# A nanobody against a PPOX class F420-dependent oxidoreductase

The starting design was a 120-residue nanobody modelled against a PPOX class F420-dependent oxidoreductase from an Acidimicrobiia bacterium. All structures here were computed, and every effect on binding was judged from a predicted interface, with nothing measured.

Target: MLTDKARRLAEGANYAVVSSVLPSGQPQSHVMWVDTDGSDILINTLEGRQKLKNMEANPLVTITIINGTDFFDWVEIRGRVTSIEDGEAATAHIDKLSEQYFGGPFGGPRSPRAILRIKPERIVEHEPG

Starting nanobody: QVQLQESGGGLVQPGGSLRLSCAASGSTVSLFTMGWYRQDPGKGRELVALIDIFGGTDYAGSVKGRFTISRDNAKNTVYLEMSSLKPEDTAVYYCNADVTIEDEYREEFWGQGTQVTVSS

Structure prediction before any mutation:
């Protein structure tokens, strides 16, 4: 279940580091945009990317969301992918992310994309002071 | 949508100074690599200065030591302080906001431009 802080950060224009597991067991991390429906974390990526293959094969994911105006203000969300959705819904979602971050539709690359839904299982919060 | 509004251009004598401002709305300047570009008529835009999300700066060789880019997150504004201006600095100056994360996320926004004219 998302905490109030994790929800607030996921609803804002804050960058996240998303870590997934390679077939070798090695963590792989990427900077991504995130949003939430209030309960789960959503991310959006182009199809064919290694991070998507990782999460299809191993649902364990860690997401660290960092307050863009205070790098010592962040949350770590440990969770798992519960669904992957493509098609028009994924294209609509990258526009929704762009609206959250930039107040307008996404300029590209628009397709093909997938939405990954991540259920939070453990949240660690860090306050800067 | 992100909108960038430049101001501060004008006519100045050689050796003079100007401060350009780029006020952003629709998002925050801290999310972007912000930049100033300039353009002579009939030519492409050339980079003048960049400031990245960590505050690191980079300058075209022709302006290094004379121009300074800075960012004020509280005012959501980026500045270009120009000193020791020369006639060859005459151009339309454009503010740019860029996000490029691999091939995954690419967004770019431009202001309308402000004229800087340096003439004797």
């Amino acid at each position: 279940m998302l905490t109030d802080k994790a929800r607030r950060l996921a609803e804002g224009a804050n960058y996240a580091v998303v870590s997934s597991v390679l077939p070798s067991g090695q963590p792989q991390s990427h900077v991504m945009w995130v949003d939430t429906d209030g309960s789960d974390i959503l991310i959006n990526t182009l199809e064919g990317r290694q991070k998507l293959k990782n999460m299809e094969a191993n649902p364990l994911v860690t997401i660290t969301i960092i307050n863009g105006t205070d790098f010592f203000d962040w949350v770590e969300i440990r969770g798992r992918v519960t669904s992957i959705e493509d098609g028009e819904a994924a294209t609509a979602h990258i526009d929704k992310l762009s609206e959250q971050y930039f107040g307008g539709p996404f300029g590209g690359p628009r397709s093909p994309r997938a939405i990954l839904r991540i259920k939070p299982e453990r949240i660690v919060e860090h306050e800067p002071g | 949508q992100v909108q960038l509004q430049e101001s501060g251009g004008g006519l100045v004598q050689p050796g003079g100074s100007l401060r350009l401002s780029c006020a952003a709305s629709g998002s925050t300047v801290s999310l972007f690599t912000m930049g100033w570009y300039r353009q002579d008529p009939g030519k492409g835009r050339e980079l003048v200065a960049l400031i990245d999300i960590f505050g690191g700066t980079d300058y075209a060789g022709s302006v290094k030591g004379r121009f300074t880019i800075s960012r004020d997150n509280a005012k959501n504004t980026v500045y270009l302080e120009m000193s020791s201006l020369k006639p060859e600095d005459t151009a339309v100056y454009y503010c740019n906001a860029d996000v490029t994360i691999e091939d995954e996320y690419r967004e770019e926004f431009w202001g309308q431009g402000t004229q800087v004219t340096v003439s004797s």

Residues are numbered sequentially along each chain, without an antibody numbering scheme.

The nanobody gathered Val2, Ser27, Leu31, Phe32, Val99 and Glu107 around one aromatic residue, target Phe102. Its CDR3 also reached a second region, where Glu104 made polar contacts and Tyr105 lay against target Met32, Trp33, Ile94 and Phe106. Binder Leu31 and Ile101 met target Tyr15, while Phe54 in CDR2 rested on target Phe71.

Each variant was made from the working design, meaning the best so far, and compared with it.

## E104P

Proline at this CDR3 position was predicted to weaken binding sharply. Glu104 had formed a salt bridge with target Lys51 and hydrogen bonds with Thr45 and the Leu46 backbone, while its own backbone bonded to target Arg113. The variant had no reliable pose. Proline lacks both a carboxylate and a backbone NH, and it restricts loop shape, so several losses may have coincided.

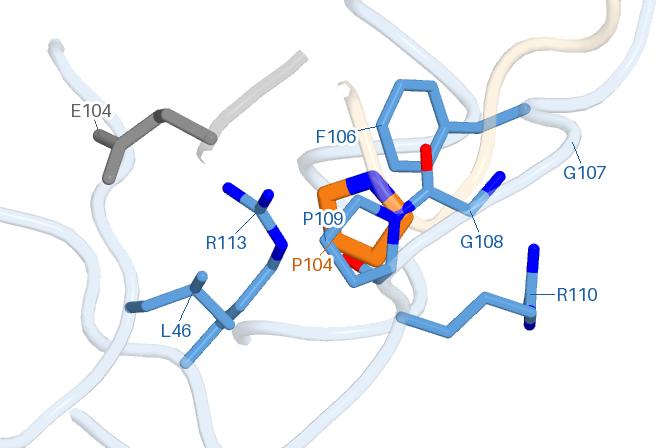
E104P laid onto the earlier pose, with the old side chain gray, the new one orange and target residues, including Leu46 and Arg113, blue. In every panel, a dashed line is a polar contact in that particular model; some don't hold up in repeat predictions, and the text doesn't count them.

## E107G

Removing this CDR3 side chain was computed to be favorable. Glu107 had lain against target Phe102 and Phe106 and hydrogen-bonded to the backbone of target Gly107, whereas glycine only grazed Phe102. Elsewhere, binder Asn73 gained contact with target Thr69, and binder Leu31 lost Phe102. The contacts alone do not explain the gain, though removing a charge from beside aromatic rings may have helped. E107G entered the working design.

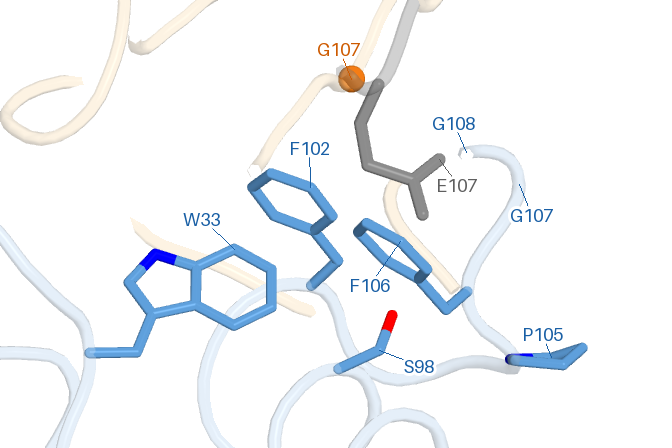
E107G near target Phe102, Phe106 and Gly107.

## S27L

This CDR1 substitution was expected to hurt badly. Ser27 had hydrogen-bonded to the backbone of target Tyr101 while touching Phe102. With leucine, the nanobody could not be placed with confidence, plausibly because the hydroxyl was gone and the larger side chain lacked room.

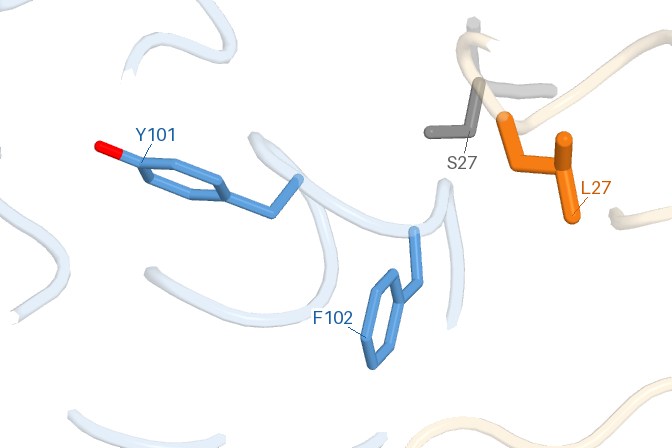
S27L laid onto the earlier pose beside target Tyr101 and Phe102.

## L31I

Exchanging leucine for its isomer in CDR1 was predicted to strengthen binding. Ile31 kept the contacts with target Ala13, Tyr15 and Tyr101, including the backbone hydrogen bond to Tyr15, and added Phe102. Binder Ile53 also reached Tyr15, although Val2 lost its packing against Phe102 and Gly26 lost a backbone hydrogen bond to target Gly103. Branching nearer the backbone may have suited this aromatic patch better. The working design now carried L31I+E107G.

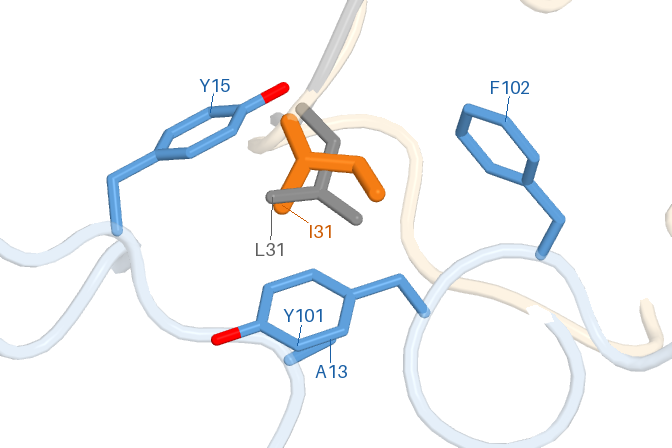
L31I among target Ala13, Tyr15, Tyr101 and Phe102.

## F109V

A smaller hydrophobic residue late in CDR3 was computed to be strongly unfavorable. Valine still contacted target Phe102, as Phe109 had, but binder Ser27 and Ile31 no longer packed against that ring. Binder Gln1 traded its backbone hydrogen bond to target Gly103 for simple contact, and new contacts from Val2 and Ser30 did not compensate. The larger ring may have supported the whole cluster around Phe102.

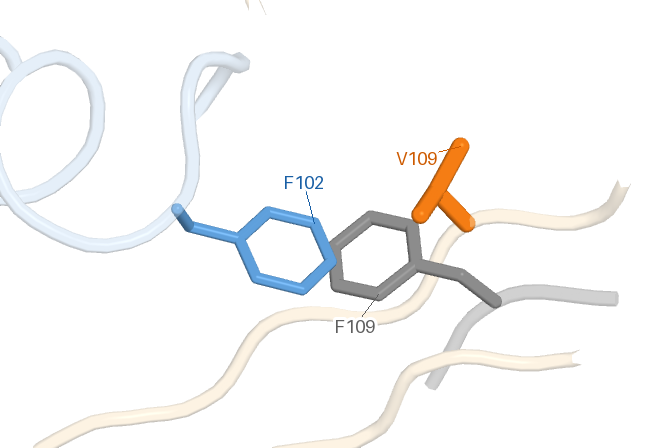
F109V beside target Phe102.

## D103R

Reversing this CDR3 charge was predicted to weaken binding greatly. Asp103 had only brushed target Leu46, Arg49 and Pro109, yet the arginine variant had no dependable pose. Such light contacts explain little, but repulsion from target Arg49 or a changed loop shape is possible.

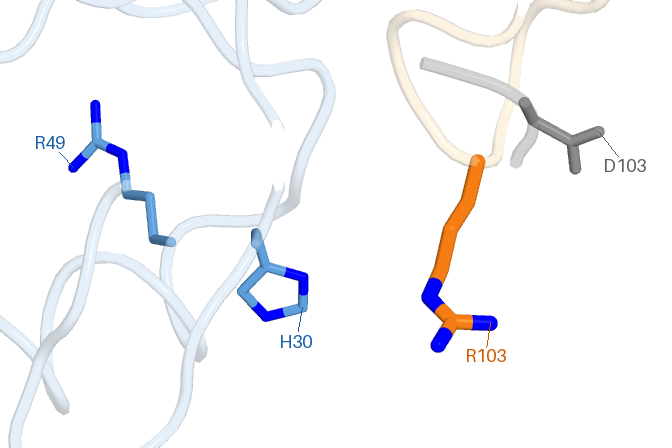
D103R with target His30 and Arg49.

## F32Q

Glutamine at this CDR1 position was expected to hurt considerably. Phe32 had rested against target Phe102, and without it the complex became uncertain. A flexible polar amide was probably a poor replacement for contact between two rings.

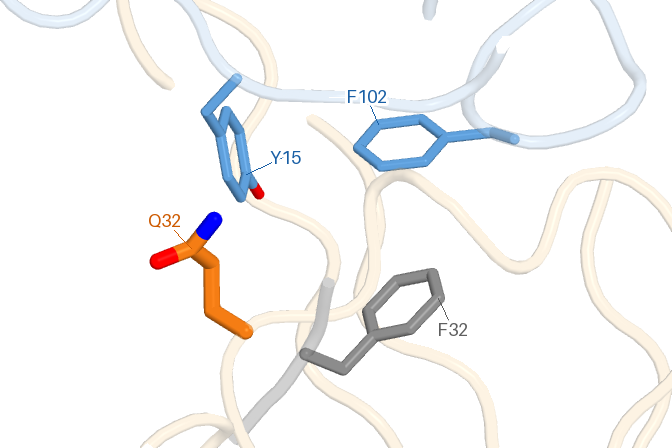
F32Q laid onto the earlier pose near target Tyr15 and Phe102.

## E104Y

An aromatic residue at CDR3 position 104 was computed to be highly unfavorable. In the working design, Glu104 formed salt bridges with both target Arg49 and Lys51 and hydrogen-bonded to Thr45. Tyrosine gave no trustworthy pose. Since it retains the backbone NH that proline lacks, loss of the carboxylate is the simplest inference covering both variants.

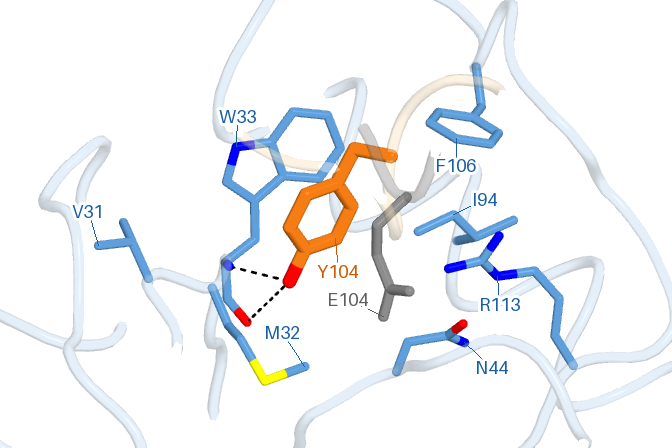
E104Y with target Met32, Trp33, Asn44 and Arg113.

## V99D

Placing an acid here in CDR3 was predicted to weaken binding severely. Val99 had been part of the nonpolar surface against target Phe102, and the variant did not settle into a clear pose. Aspartate is similar in size, so the likely cost was drawing a charge out of water beside that ring.

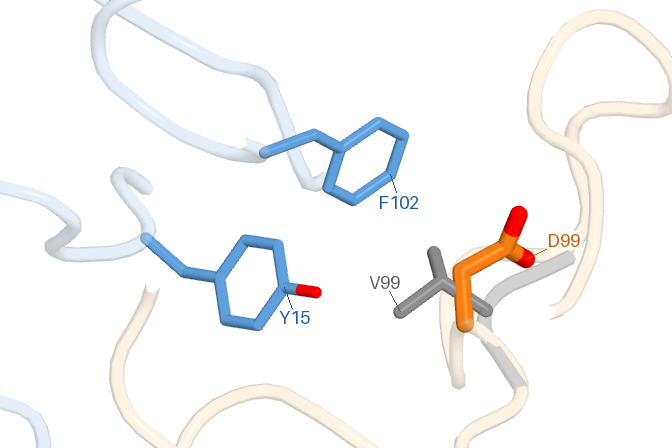
V99D laid onto the earlier pose near target Tyr15 and Phe102.

## F54I

This CDR2 substitution was computed to be roughly neutral. Isoleucine lay against target Phe71 as phenylalanine had, suggesting that nonpolar contact sufficed there without a ring. The working design kept Phe54.

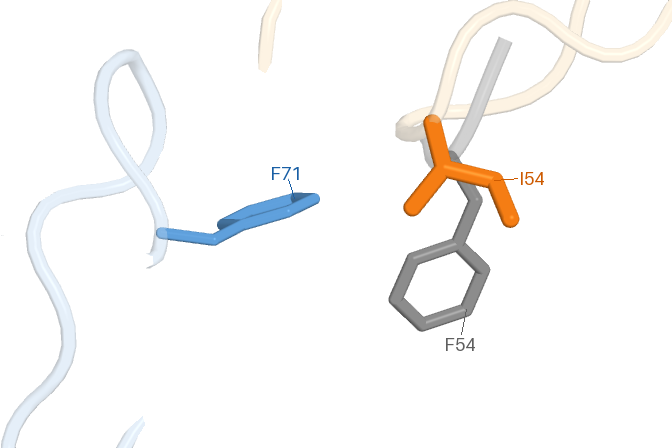
F54I beside target Phe71.

## F32W

Enlarging the CDR1 ring was expected to hurt greatly. Phe32 had fitted against target Phe102, but tryptophan left the pose unresolved. Together with F32Q, this suggests that the position needed both nonpolar character and roughly the size of phenylalanine.

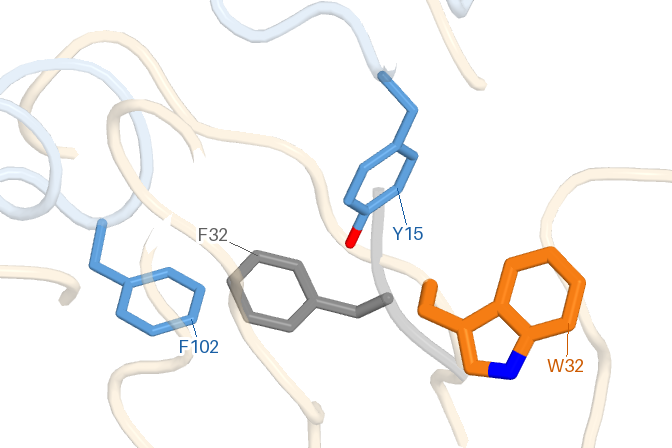
F32W laid onto the earlier pose near target Tyr15 and Phe102.

## R106E

A large weakening of binding was predicted for this CDR3 charge reversal. Arg106 had made only glancing contact with target Phe102, Phe106, Gly108 and Pro109, and glutamate yielded no convincing placement. Those contacts do not account for the effect. Another negative charge may have disturbed a loop already carrying Glu102, Asp103 and Glu104.

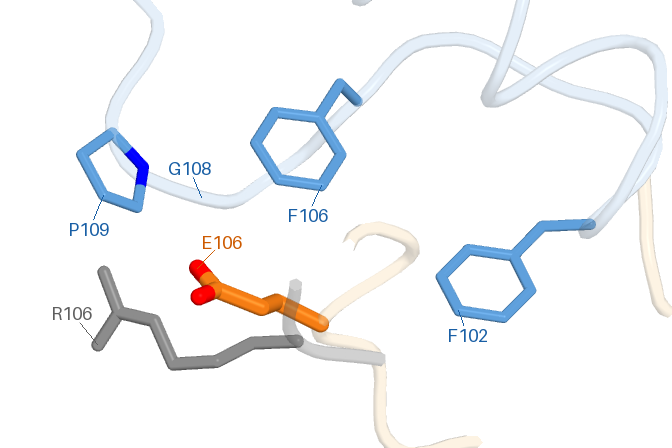
R106E laid onto the earlier pose by target Phe102, Phe106, Gly108 and Pro109.

## I101Q

This polar replacement in CDR3 was computed to be very unfavorable. Ile101 had packed against target Tyr15, whereas glutamine found no consistent partner. Binder Tyr105 also lost its hydrogen bond to the target Trp33 backbone, although Val2 regained packing against Phe102. Isoleucine may have both covered Tyr15 and helped position the loop.

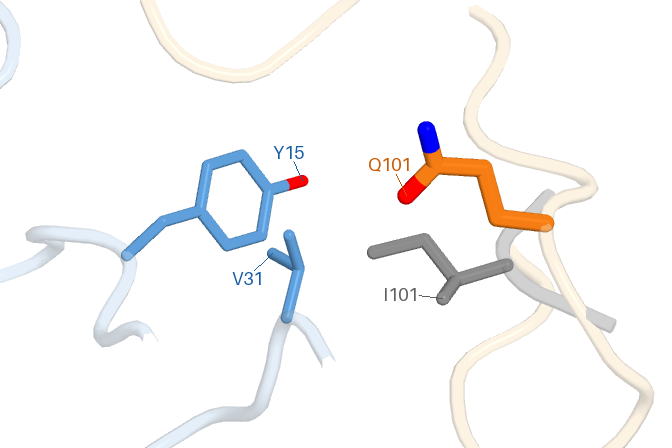
I101Q near target Tyr15 and Val31.

## G107R

Returning a long side chain to this CDR3 position was expected to hurt substantially. Arginine made fuller contact with target Phe102 than glycine had, but binder Glu104 lost its packing against target Thr45, and Tyr105 lost its bond to the Trp33 backbone. Glycine outperformed residues of either charge, so its small size or backbone freedom may have let CDR3 seat better.

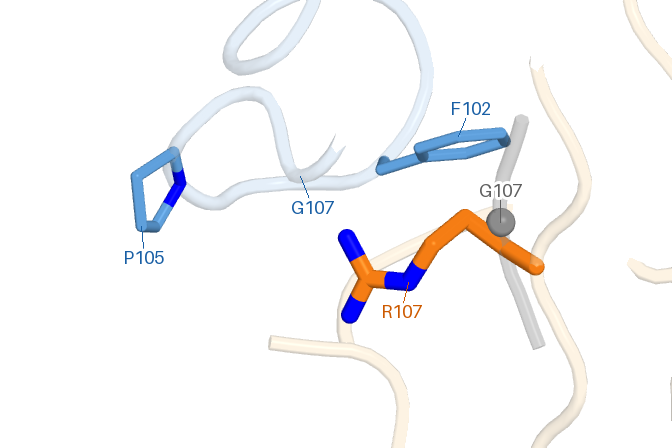
G107R near target Phe102, Pro105 and Gly107.

## G26T

Threonine in place of this CDR1 glycine was predicted to weaken binding drastically. Gly26 had scarcely met target Phe102 and Gly103, and the variant had no reliable pose. Lost contact is an unlikely explanation, but a branched residue may have crowded the site or altered the backbone beside Ser27.

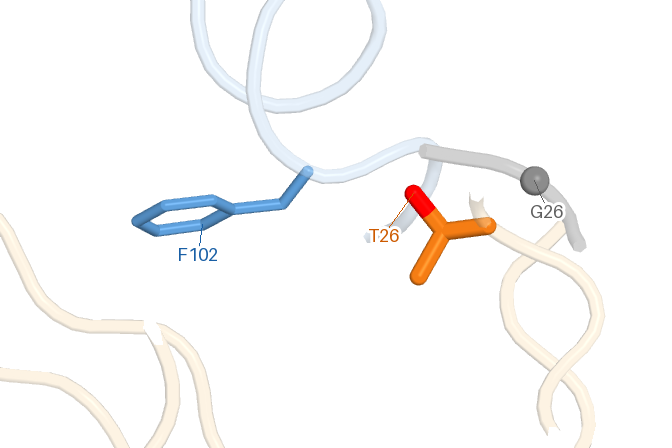
G26T laid onto the earlier pose beside target Phe102.

## The final design: L31I+E107G

The best design carried L31I+E107G. It was predicted to bind far better than the start, with moderate confidence in the modelled interface.

Final nanobody: QVQLQESGGGLVQPGGSLRLSCAASGSTVSIFTMGWYRQDPGKGRELVALIDIFGGTDYAGSVKGRFTISRDNAKNTVYLEMSSLKPEDTAVYYCNADVTIEDEYRGEFWGQGTQVTVSS

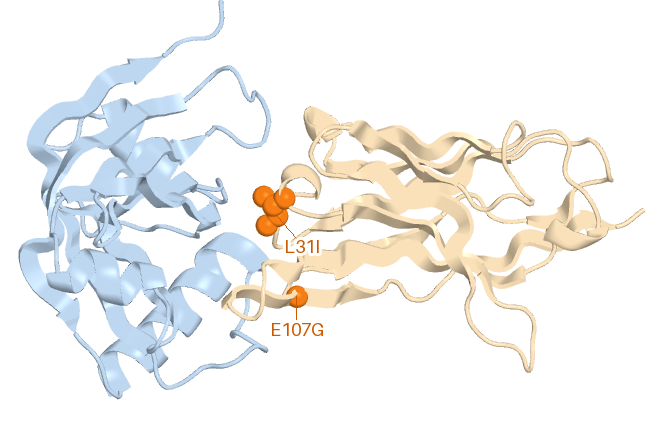
The final complex, with the target pale blue, the binder pale orange and the L31I+E107G changes as orange spheres.

## What this target wants from a binder

The predictions favor a closely fitted, mostly nonpolar surround for target Phe102, built from binder Ile31, Phe32, Val99 and Phe109, with Ser27 supplying a small hydrogen-bonding side chain. They also favor aliphatic cover for target Tyr15 from binder Ile31, Ile53 and Ile101. Against target Phe71, either phenylalanine or isoleucine served at position 54.

In CDR3, they favor glutamate at 104 facing target Arg49, Lys51 and Thr45, and glycine at 107. Binder Tyr105 combined packing with hydrogen bonds to the target backbone, though it was never substituted.

The predictions argue against polar replacements at binder positions 32, 99 and 101, added bulk at 26, 27, 32 and 107, a smaller residue at 109, and charge reversal at 103 or 106. Binder Gly26, Asp103 and Arg106 hardly touched the target, yet the predictions favored keeping each, so light contact did not mean that a position was free to change.